Mutating an antibody Fv against a DUF5678 domain-containing protein

The target, a DUF5678 domain-containing protein from Lachnospiraceae or one domain of it: MTKKEKQRLHRELQSYYSKGIPLLLNGKKSTVKGIEKACRIAEAGEYMRDYIQDERGKLLGLSFDYIGKSSP

The starting antibody Fv: VH: QVQLVQSGAEVKKPGSSVKVSCKASGYTFTNFLISWVRQAPGQGLEYLGIINLYNGETNYNEKFKGRVTITADKSTSTAYMELSSLRSEDTAVYYCARKPRGSIDPKLNKDVWGQGTMVTVSS VL: DVVMTQSPLSLPVTLGQPASISCRSSQSLYVRELGDLLYWFQQRPGQSPRRLIYEVSNRDSGVPDRFSGSGSGTDFTLKISRVEAEDVGVYYCMQGKHSPYTFGQGTKLEIK

This is the structural model for those sequences.
Amino acid sequence: MTKKEKQRLHRELQSYYSKGIPLLLNGKKSTVKGIEKACRIAEAGEYMRDYIQDERGKLLGLSFDYIGKSSP
Amino acid sequence: QVQLVQSGAEVKKPGSSVKVSCKASGYTFTNFLISWVRQAPGQGLEYLGIINLYNGETNYNEKFKGRVTITADKSTSTAYMELSSLRSEDTAVYYCARKPRGSIDPKLNKDVWGQGTMVTVSS
Amino acid sequence: DVVMTQSPLSLPVTLGQPASISCRSSQSLYVRELGDLLYWFQQRPGQSPRRLIYEVSNRDSGVPDRFSGSGSGTDFTLKISRVEAEDVGVYYCMQGKHSPYTFGQGTKLEIK
Repeated sequence: MTKKEKQRLHRELQSYYSKGIPLLLNGKKSTVKGIEKACRIAEAGEYMRDYIQDERGKLLGLSFDYIGKSSP
Repeated sequence: QVQLVQSGAEVKKPGSSVKVSCKASGYTFTNFLISWVRQAPGQGLEYLGIINLYNGETNYNEKFKGRVTITADKSTSTAYMELSSLRSEDTAVYYCARKPRGSIDPKLNKDVWGQGTMVTVSS
Repeated sequence: DVVMTQSPLSLPVTLGQPASISCRSSQSLYVRELGDLLYWFQQRPGQSPRRLIYEVSNRDSGVPDRFSGSGSGTDFTLKISRVEAEDVGVYYCMQGKHSPYTFGQGTKLEIK
């Protein structure tokens, strides 16, 4: 990830955290730092955001779901 | 009641395209990821790709080299999978599936599948 | 592609007896921060597949506790403690670490 991409991700995650929205990594509870670490290690496109909502569209959580690593 | 209902069986000639629909009901369509999987007669399962219905992002199996396109229509709560340049090897039952959720709500940690759509490619 | 190899491919079992299915991957399925990304699916005759077990050992909602999963790295096992008539079908393992996701060949479980 570039420095600008890391900063953008940090701001995004902090915004959700400050609103009390749970952050998850592959569906399991995580932290801002935990997700940043996973995304820093990963190549682009290895994670997809899953926006978890209730029936009315209220955001209940945000999961970074692992969608796989391309074979070398 | 949560359901994914797919379009009916299709018979296609080699070189043509097929577009299979997957209509969701009983839940908020944009809340879940939808994946597509196929199963050739008497064979195992093969992953095709996934779509994020909230933002439109997709990821595809490279094997299909741009022959597969996954889309959605939020206004009708319907996902689509289109496979082009069909070959006899593409004869299979095609499934859509709603990806389970993680630990936030155990009731949502259960996949939901369409009934399958048989696509037969023959000359 | 990562090759997933199941053993046995055919598994006749007496009602009430245990069953065990082996799955091996050609590469490690361990992902740092996530663990081993190994999944089990069941497909009953004439039905769509359903996921039973995610990330080696976690049962999906509504999956009976007679199903259990174990293993790590490249070697994984699905066990059914007491086979019931409704368990007839084909069982697939799937790896979620490498794109594309790949499935084992399937193990057909039948009642003797």

The site lay mainly on target strands and loops. The heavy chain covered the target strand from Met48 to Gln53 and reached Leu24, Gly27 and Asp65 with CDR-H3. The light chain met the target around Tyr66 and Ile67, at Asn26 and Lys28, and along the helix bearing Lys37 and Ile41.

All structures and binding changes were computed, not measured. Each round mutated the parent, the best design up to that point. Numbering is sequential along each chain.

Round 1 combined heavy-chain N31D, L53G and Y54D with light-chain Y101P. Asn31 had touched target Gln53, Tyr54 target Tyr51 and Gln53, and Tyr101 target Tyr66 and Ile67, while Leu53 had no lasting contact. The predicted grip loosened. The variant could not be placed reliably on the target, and no single mutation could be blamed.

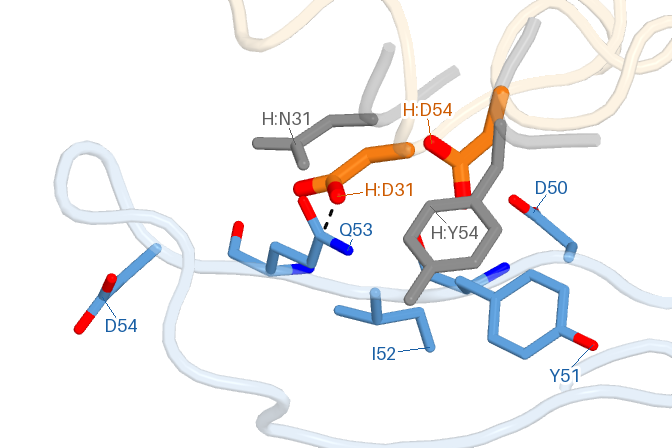
Heavy-chain N31D and Y54D beside target Asp50 to Asp54, with old side chains gray, new ones orange and target residues blue. Throughout, dashed lines are the polar contacts of just the one model drawn; some don't hold up in repeat predictions, and the text doesn't count them.

Round 2 made light-chain Y101D in CDR-L3, where the tyrosine had rested against target Ile67 and hydrogen-bonded to the backbone there and at Tyr66. With Y101D, the binder was predicted to grip worse. Its pose was uncertain, but a short, charged side chain probably made a poor partner for isoleucine.

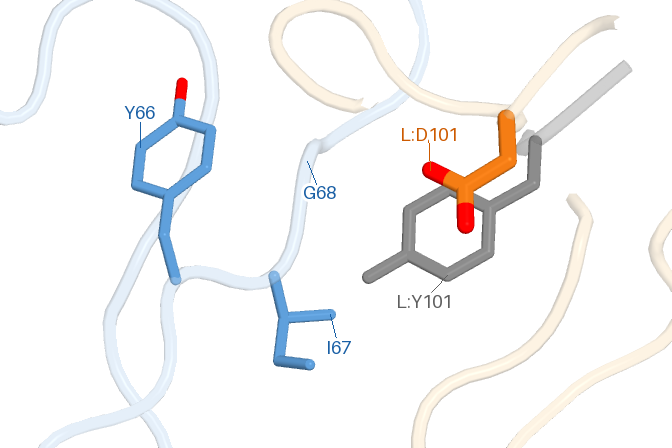
Light-chain Y101D beside target Tyr66, Ile67 and Gly68.

Round 3 replaced the same tyrosine over target Ile67 through light-chain Y101W. Predicted binding moved upward, and the variant became the parent. Tryptophan still covered Ile67, suggesting that an aromatic face mattered more than the tyrosine hydroxyl. Elsewhere, the backbone of heavy-chain Thr30 gained a hydrogen bond to target Gln53.

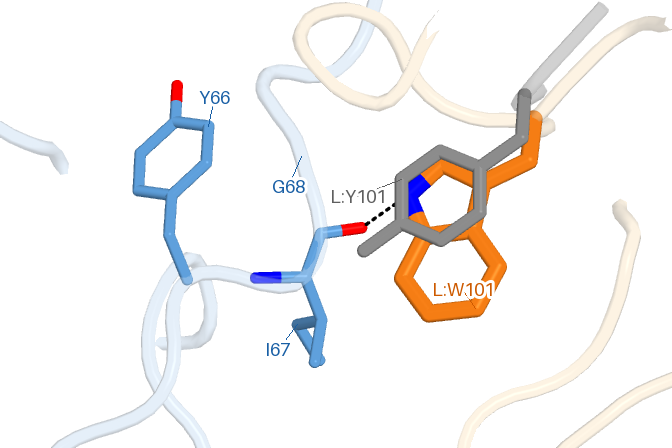
Light-chain Y101W beside target Tyr66, Ile67 and Gly68.

Round 4 introduced heavy-chain N31T, I50Q, Y54I and E57K. Asn31 and Tyr54 had shared target Gln53, Ile50 had pressed against target Met48, and Glu57 had grazed it. The modelled grip slackened. Gln50 kept target Met48 and Ile54 kept target Tyr51, but heavy-chain positions 30, 31 and 54 all let go of Gln53, a plausible cause of the decline.

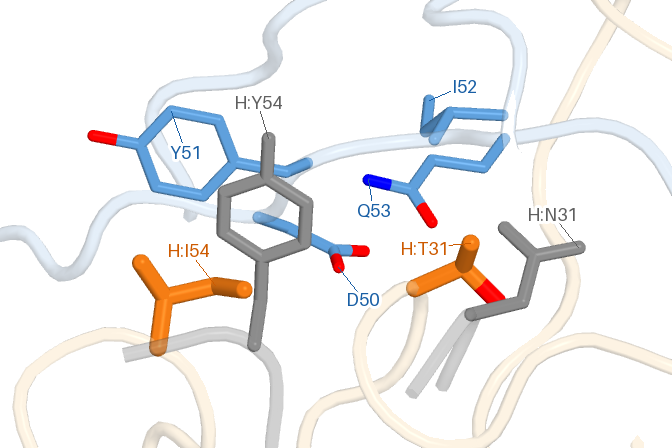
Heavy-chain N31T and Y54I along target Asp50 to Gln53.

Round 5 made heavy-chain N31S in CDR-H1, where the asparagine had lain against target Gln53 and bonded to its backbone. With N31S, the binder was expected to hold better, and it became the parent. Ser31 hydrogen-bonded to target Asp50, and heavy-chain Phe32 now reached target Asp50, Tyr51 and Gln53, although the Thr30 bond was lost. The smaller side chain may have let the loop settle closer to the strand.

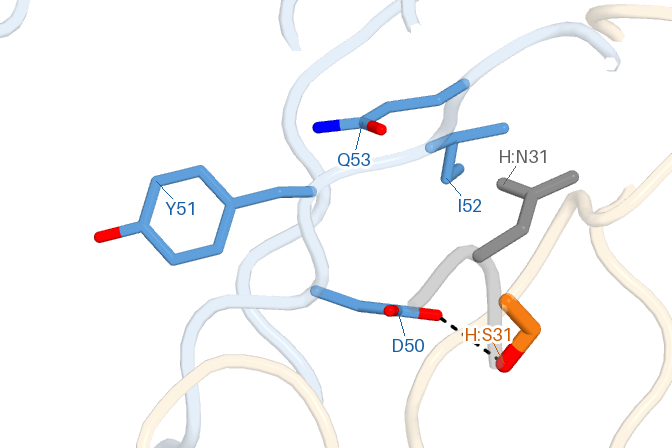
Heavy-chain N31S along target Asp50 to Gln53.

Round 6 made heavy-chain I104Y in CDR-H3, where the isoleucine had nestled among target Leu24, Ile52 and Leu60. Computed binding showed no clear shift, and the parent was kept. Tyrosine retained only Leu24. Heavy-chain Thr28 and Thr30 gained hydrogen bonds to target Asp54 and Gln53, while Ser31 and Phe32 lost theirs to target Asp50, so gains and losses may have cancelled.

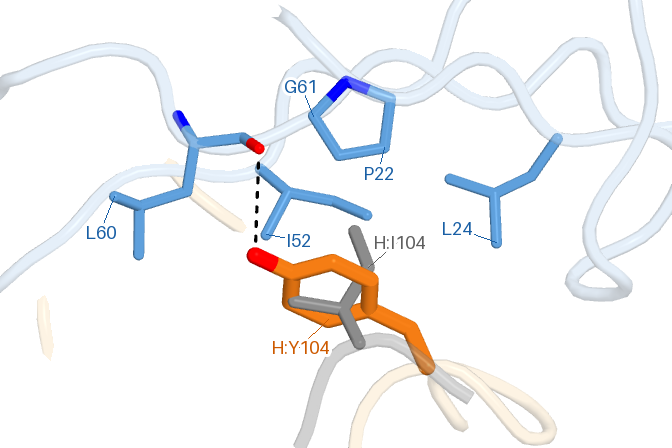
Heavy-chain I104Y among target Pro22, Leu24, Ile52 and Leu60.

Round 7 joined heavy-chain I104Y, P106A and K110T to the light-chain reversion W101Y. Ile104 had occupied the same nonpolar patch and Trp101 had held target Ile67, while Pro106 and Lys110 had no persistent contacts. The predicted grip tightened, and all four mutations passed into the parent.

Heavy-chain Tyr104 now lay against target Pro22, Leu24 and Lys29 and shared a backbone hydrogen bond with Gly27. Light-chain Tyr101 covered target Ile67 and bonded to the backbone of Tyr66. CDR-H1 rearranged as in round 6, so that shift alone was an unlikely explanation. Heavy-chain Ala106 and Thr110 formed no steady contacts but may have reshaped CDR-H3 to suit Tyr104, although no mutation could be credited individually.

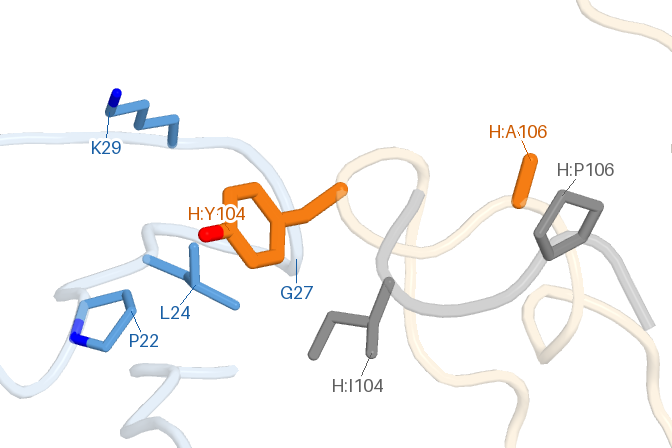
Heavy-chain I104Y and P106A with target Pro22, Leu24, Gly27 and Lys29, the old binder overlaid on the new pose.

Round 8 made heavy-chain I50A in CDR-H2, shortening a side chain that had leaned on target Met48. With I50A, the binder was predicted to grip far worse. No dependable pose emerged, but the isoleucine had probably supplied nonpolar bulk around the methionine that alanine could not replace.

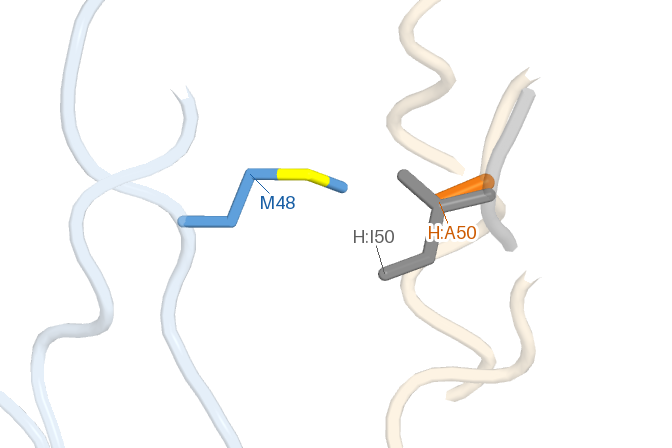
Heavy-chain I50A beside target Met48.

Round 9 made heavy-chain Y54H, changing the CDR-H2 ring that had spanned target Tyr51 and Gln53. Predicted binding went down. Histidine stayed against Tyr51 and hydrogen-bonded to Gln53, but heavy-chain Thr28 and the Thr30 backbone lost their bonds to the target. The new polar contact apparently did not make up for the broader tyrosine ring.

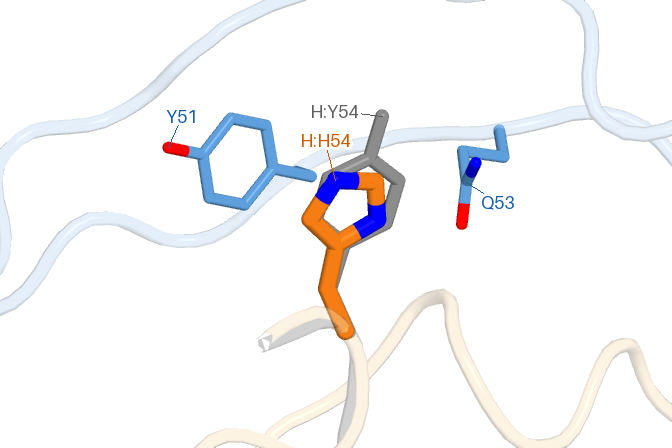
Heavy-chain Y54H beside target Tyr51 and Gln53.

Round 10 made heavy-chain S103I, at a serine whose backbone had paired with that of target Gly27. The computed grip loosened greatly. Isoleucine only brushed Gly27, and neighbouring Tyr104 lost its own bond to that residue and its contact with target Pro22. A bulky, branched side chain probably kept the backbones apart.

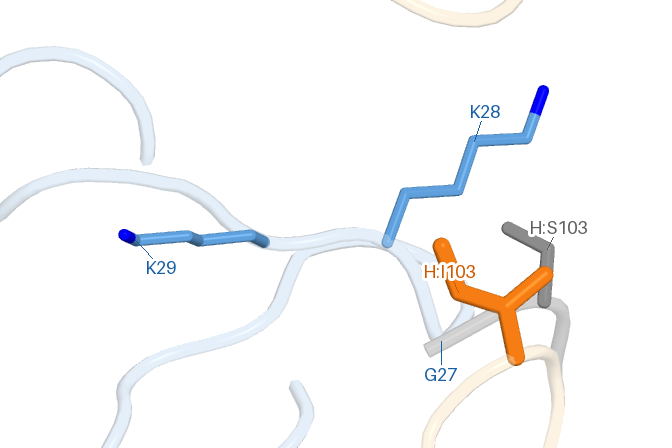
Heavy-chain S103I beside target Gly27, Lys28 and Lys29.

Round 11 made heavy-chain T30A, where threonine had hydrogen-bonded to target Gln53 through both side chain and backbone. With T30A, the binder was expected to hold less well. Alanine kept only backbone bonding, and heavy-chain Ser31 and Tyr54 also lost Gln53. The hydroxyl seemed to organize this cluster, and new heavy-chain contacts with target Asp50 and Asp65 did not compensate.

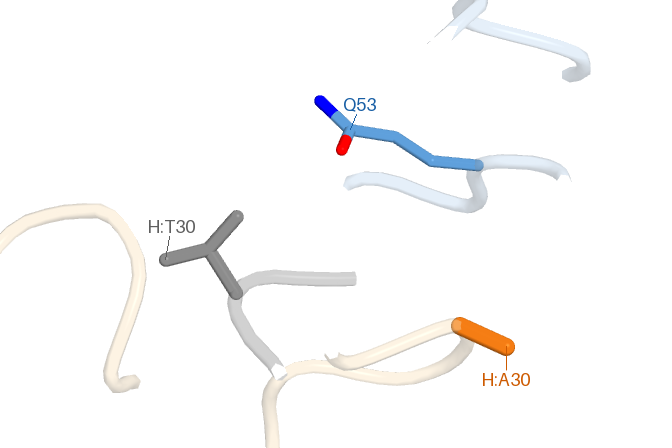
Heavy-chain T30A beside target Gln53, the old binder overlaid on the new pose.

Round 12 combined heavy-chain S103Q with light-chain L34Y, K97N and S99L. Ser103 had bonded to target Gly27, Leu34 had touched target Leu25, Tyr47 and Tyr66, and the backbones of Lys97 and Ser99 had paired with target Lys69. Modelled binding fell steeply. The light-chain backbone bonds survived, Tyr34 hydrogen-bonded to target Tyr47, and Leu99 added packing around target Ile67. However, heavy-chain Gln103 lost target Gly27, and heavy-chain Lys99 lost its salt bridge to target Asp65. Round 10 made position 103 a suspect, though S103Q was not tested alone.

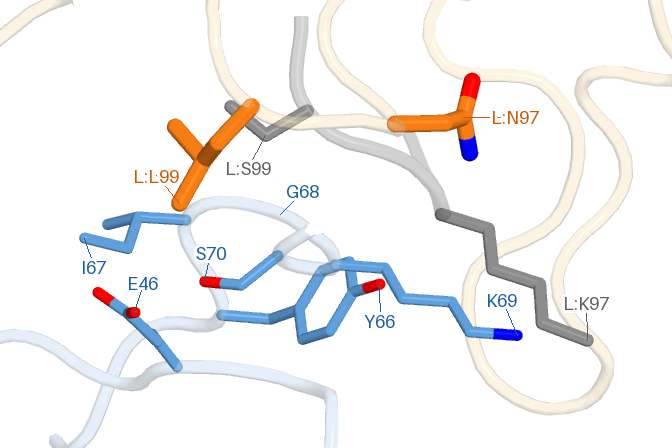
Light-chain S99L and K97N near target Glu46 and Tyr66 to Ser70.

Round 13 made heavy-chain S31D. In this parent, the serine had sat against target Gln53 and bonded to its backbone. The predicted grip became far looser. No trustworthy pose was available to explain why, but repulsion from target Asp50 or Asp54 was plausible.

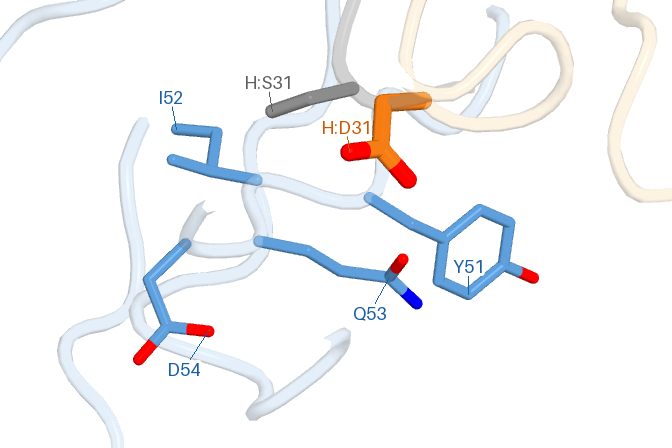
Heavy-chain S31D along target Tyr51 to Asp54.

Round 14 made light-chain R32K in CDR-L1, where arginine had touched target Ile41 close to the like charge of Lys37. With R32K, the binder was predicted to grip about the same, and the parent stayed. Lysine kept the Ile41 contact without the close approach to Lys37, suggesting that this repulsion had cost little.

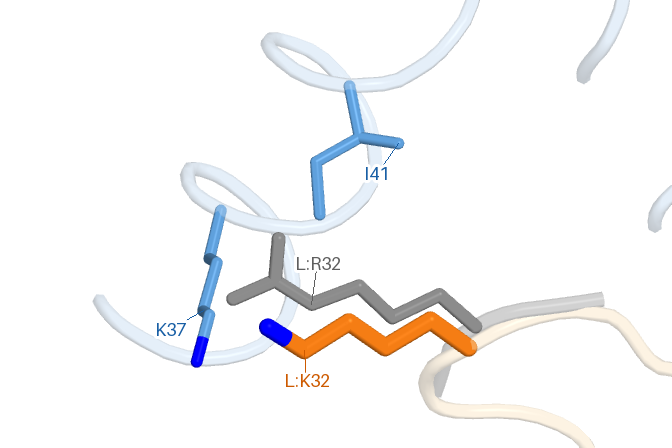
Light-chain R32K beside target Lys37 and Ile41.

Round 15 made heavy-chain Y54D, at the tyrosine lying across target Tyr51 and Gln53. Computed binding dropped sharply. Aspartate scarcely reached either residue, and the backbone bonds of heavy-chain Thr30 and Ser103 disappeared. Together with the milder decline for histidine, this suggested a need for a broad aromatic surface.

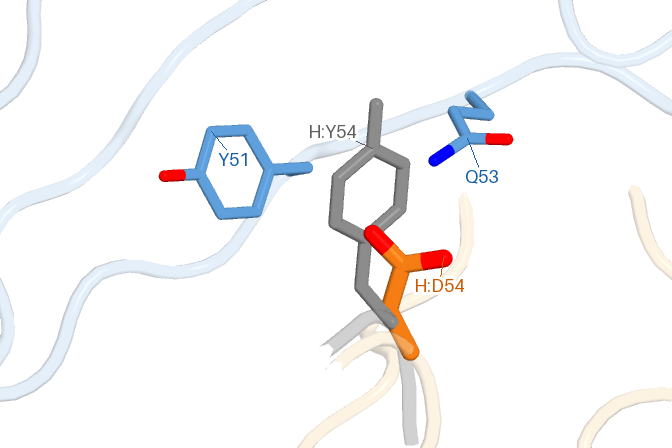
Heavy-chain Y54D beside target Tyr51 and Gln53.

Round 16 combined heavy-chain S31N, N52D, Y54D and E57D. Ser31 and Tyr54 had met target Gln53, Asn52 and Glu57 had flanked target Met48, and Asn52 had bonded to the backbone of target Arg49. The predicted grip weakened greatly, and the binder's placement was unresolved. Y54D alone had caused a large decline, and further negative charge facing the strand that carried target Asp50 may have contributed.

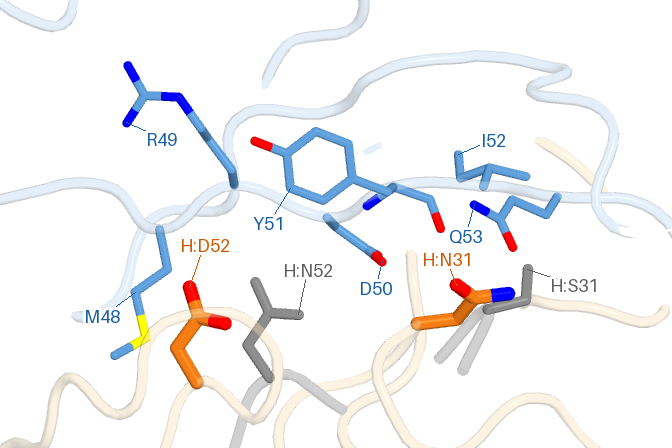
Heavy-chain S31N and N52D along target Met48 to Gln53.

The best design overall came from round 7 and carried heavy-chain N31S, I104Y, P106A and K110T, with the light chain back at its starting sequence. It was predicted to bind far better than the starting Fv, with moderate confidence in the modelled interface.

Its sequence: VH: QVQLVQSGAEVKKPGSSVKVSCKASGYTFTSFLISWVRQAPGQGLEYLGIINLYNGETNYNEKFKGRVTITADKSTSTAYMELSSLRSEDTAVYYCARKPRGSYDAKLNTDVWGQGTMVTVSS VL: DVVMTQSPLSLPVTLGQPASISCRSSQSLYVRELGDLLYWFQQRPGQSPRRLIYEVSNRDSGVPDRFSGSGSGTDFTLKISRVEAEDVGVYYCMQGKHSPYTFGQGTKLEIK

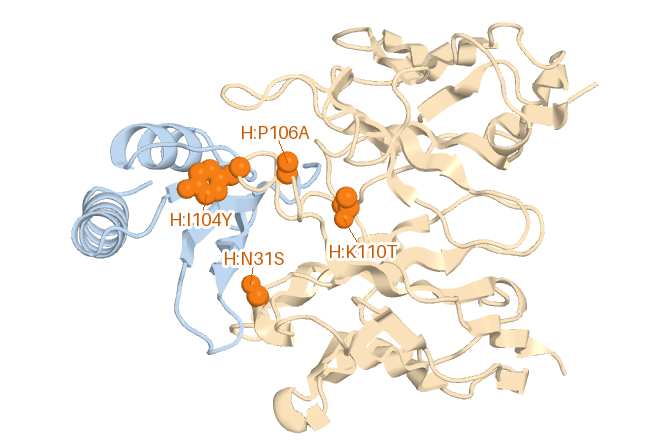
The whole final complex, with the target pale blue, the binder pale orange and side chains that differ from the start as orange spheres.

Along the target strand from Met48 to Gln53, the predictions favored nonpolar bulk at heavy-chain position 50, a large aromatic ring at 54, threonine at 30 and a small, neutral serine at 31. At target Gly27, they favored a small residue at heavy-chain 103 that allowed backbone pairing. Heavy-chain Tyr104 improved on the parent only as part of a set with Ala106, Thr110 and the light-chain reversion. Over target Ile67, they favored tyrosine or tryptophan at light-chain 101, while light-chain 32 accepted arginine or lysine.

The changes to avoid, by the same predictions, were aspartate at heavy-chain 31 or 54 or at light-chain 101, alanine at heavy-chain 30 or 50, a smaller ring at heavy-chain 54, and added bulk at heavy-chain 103.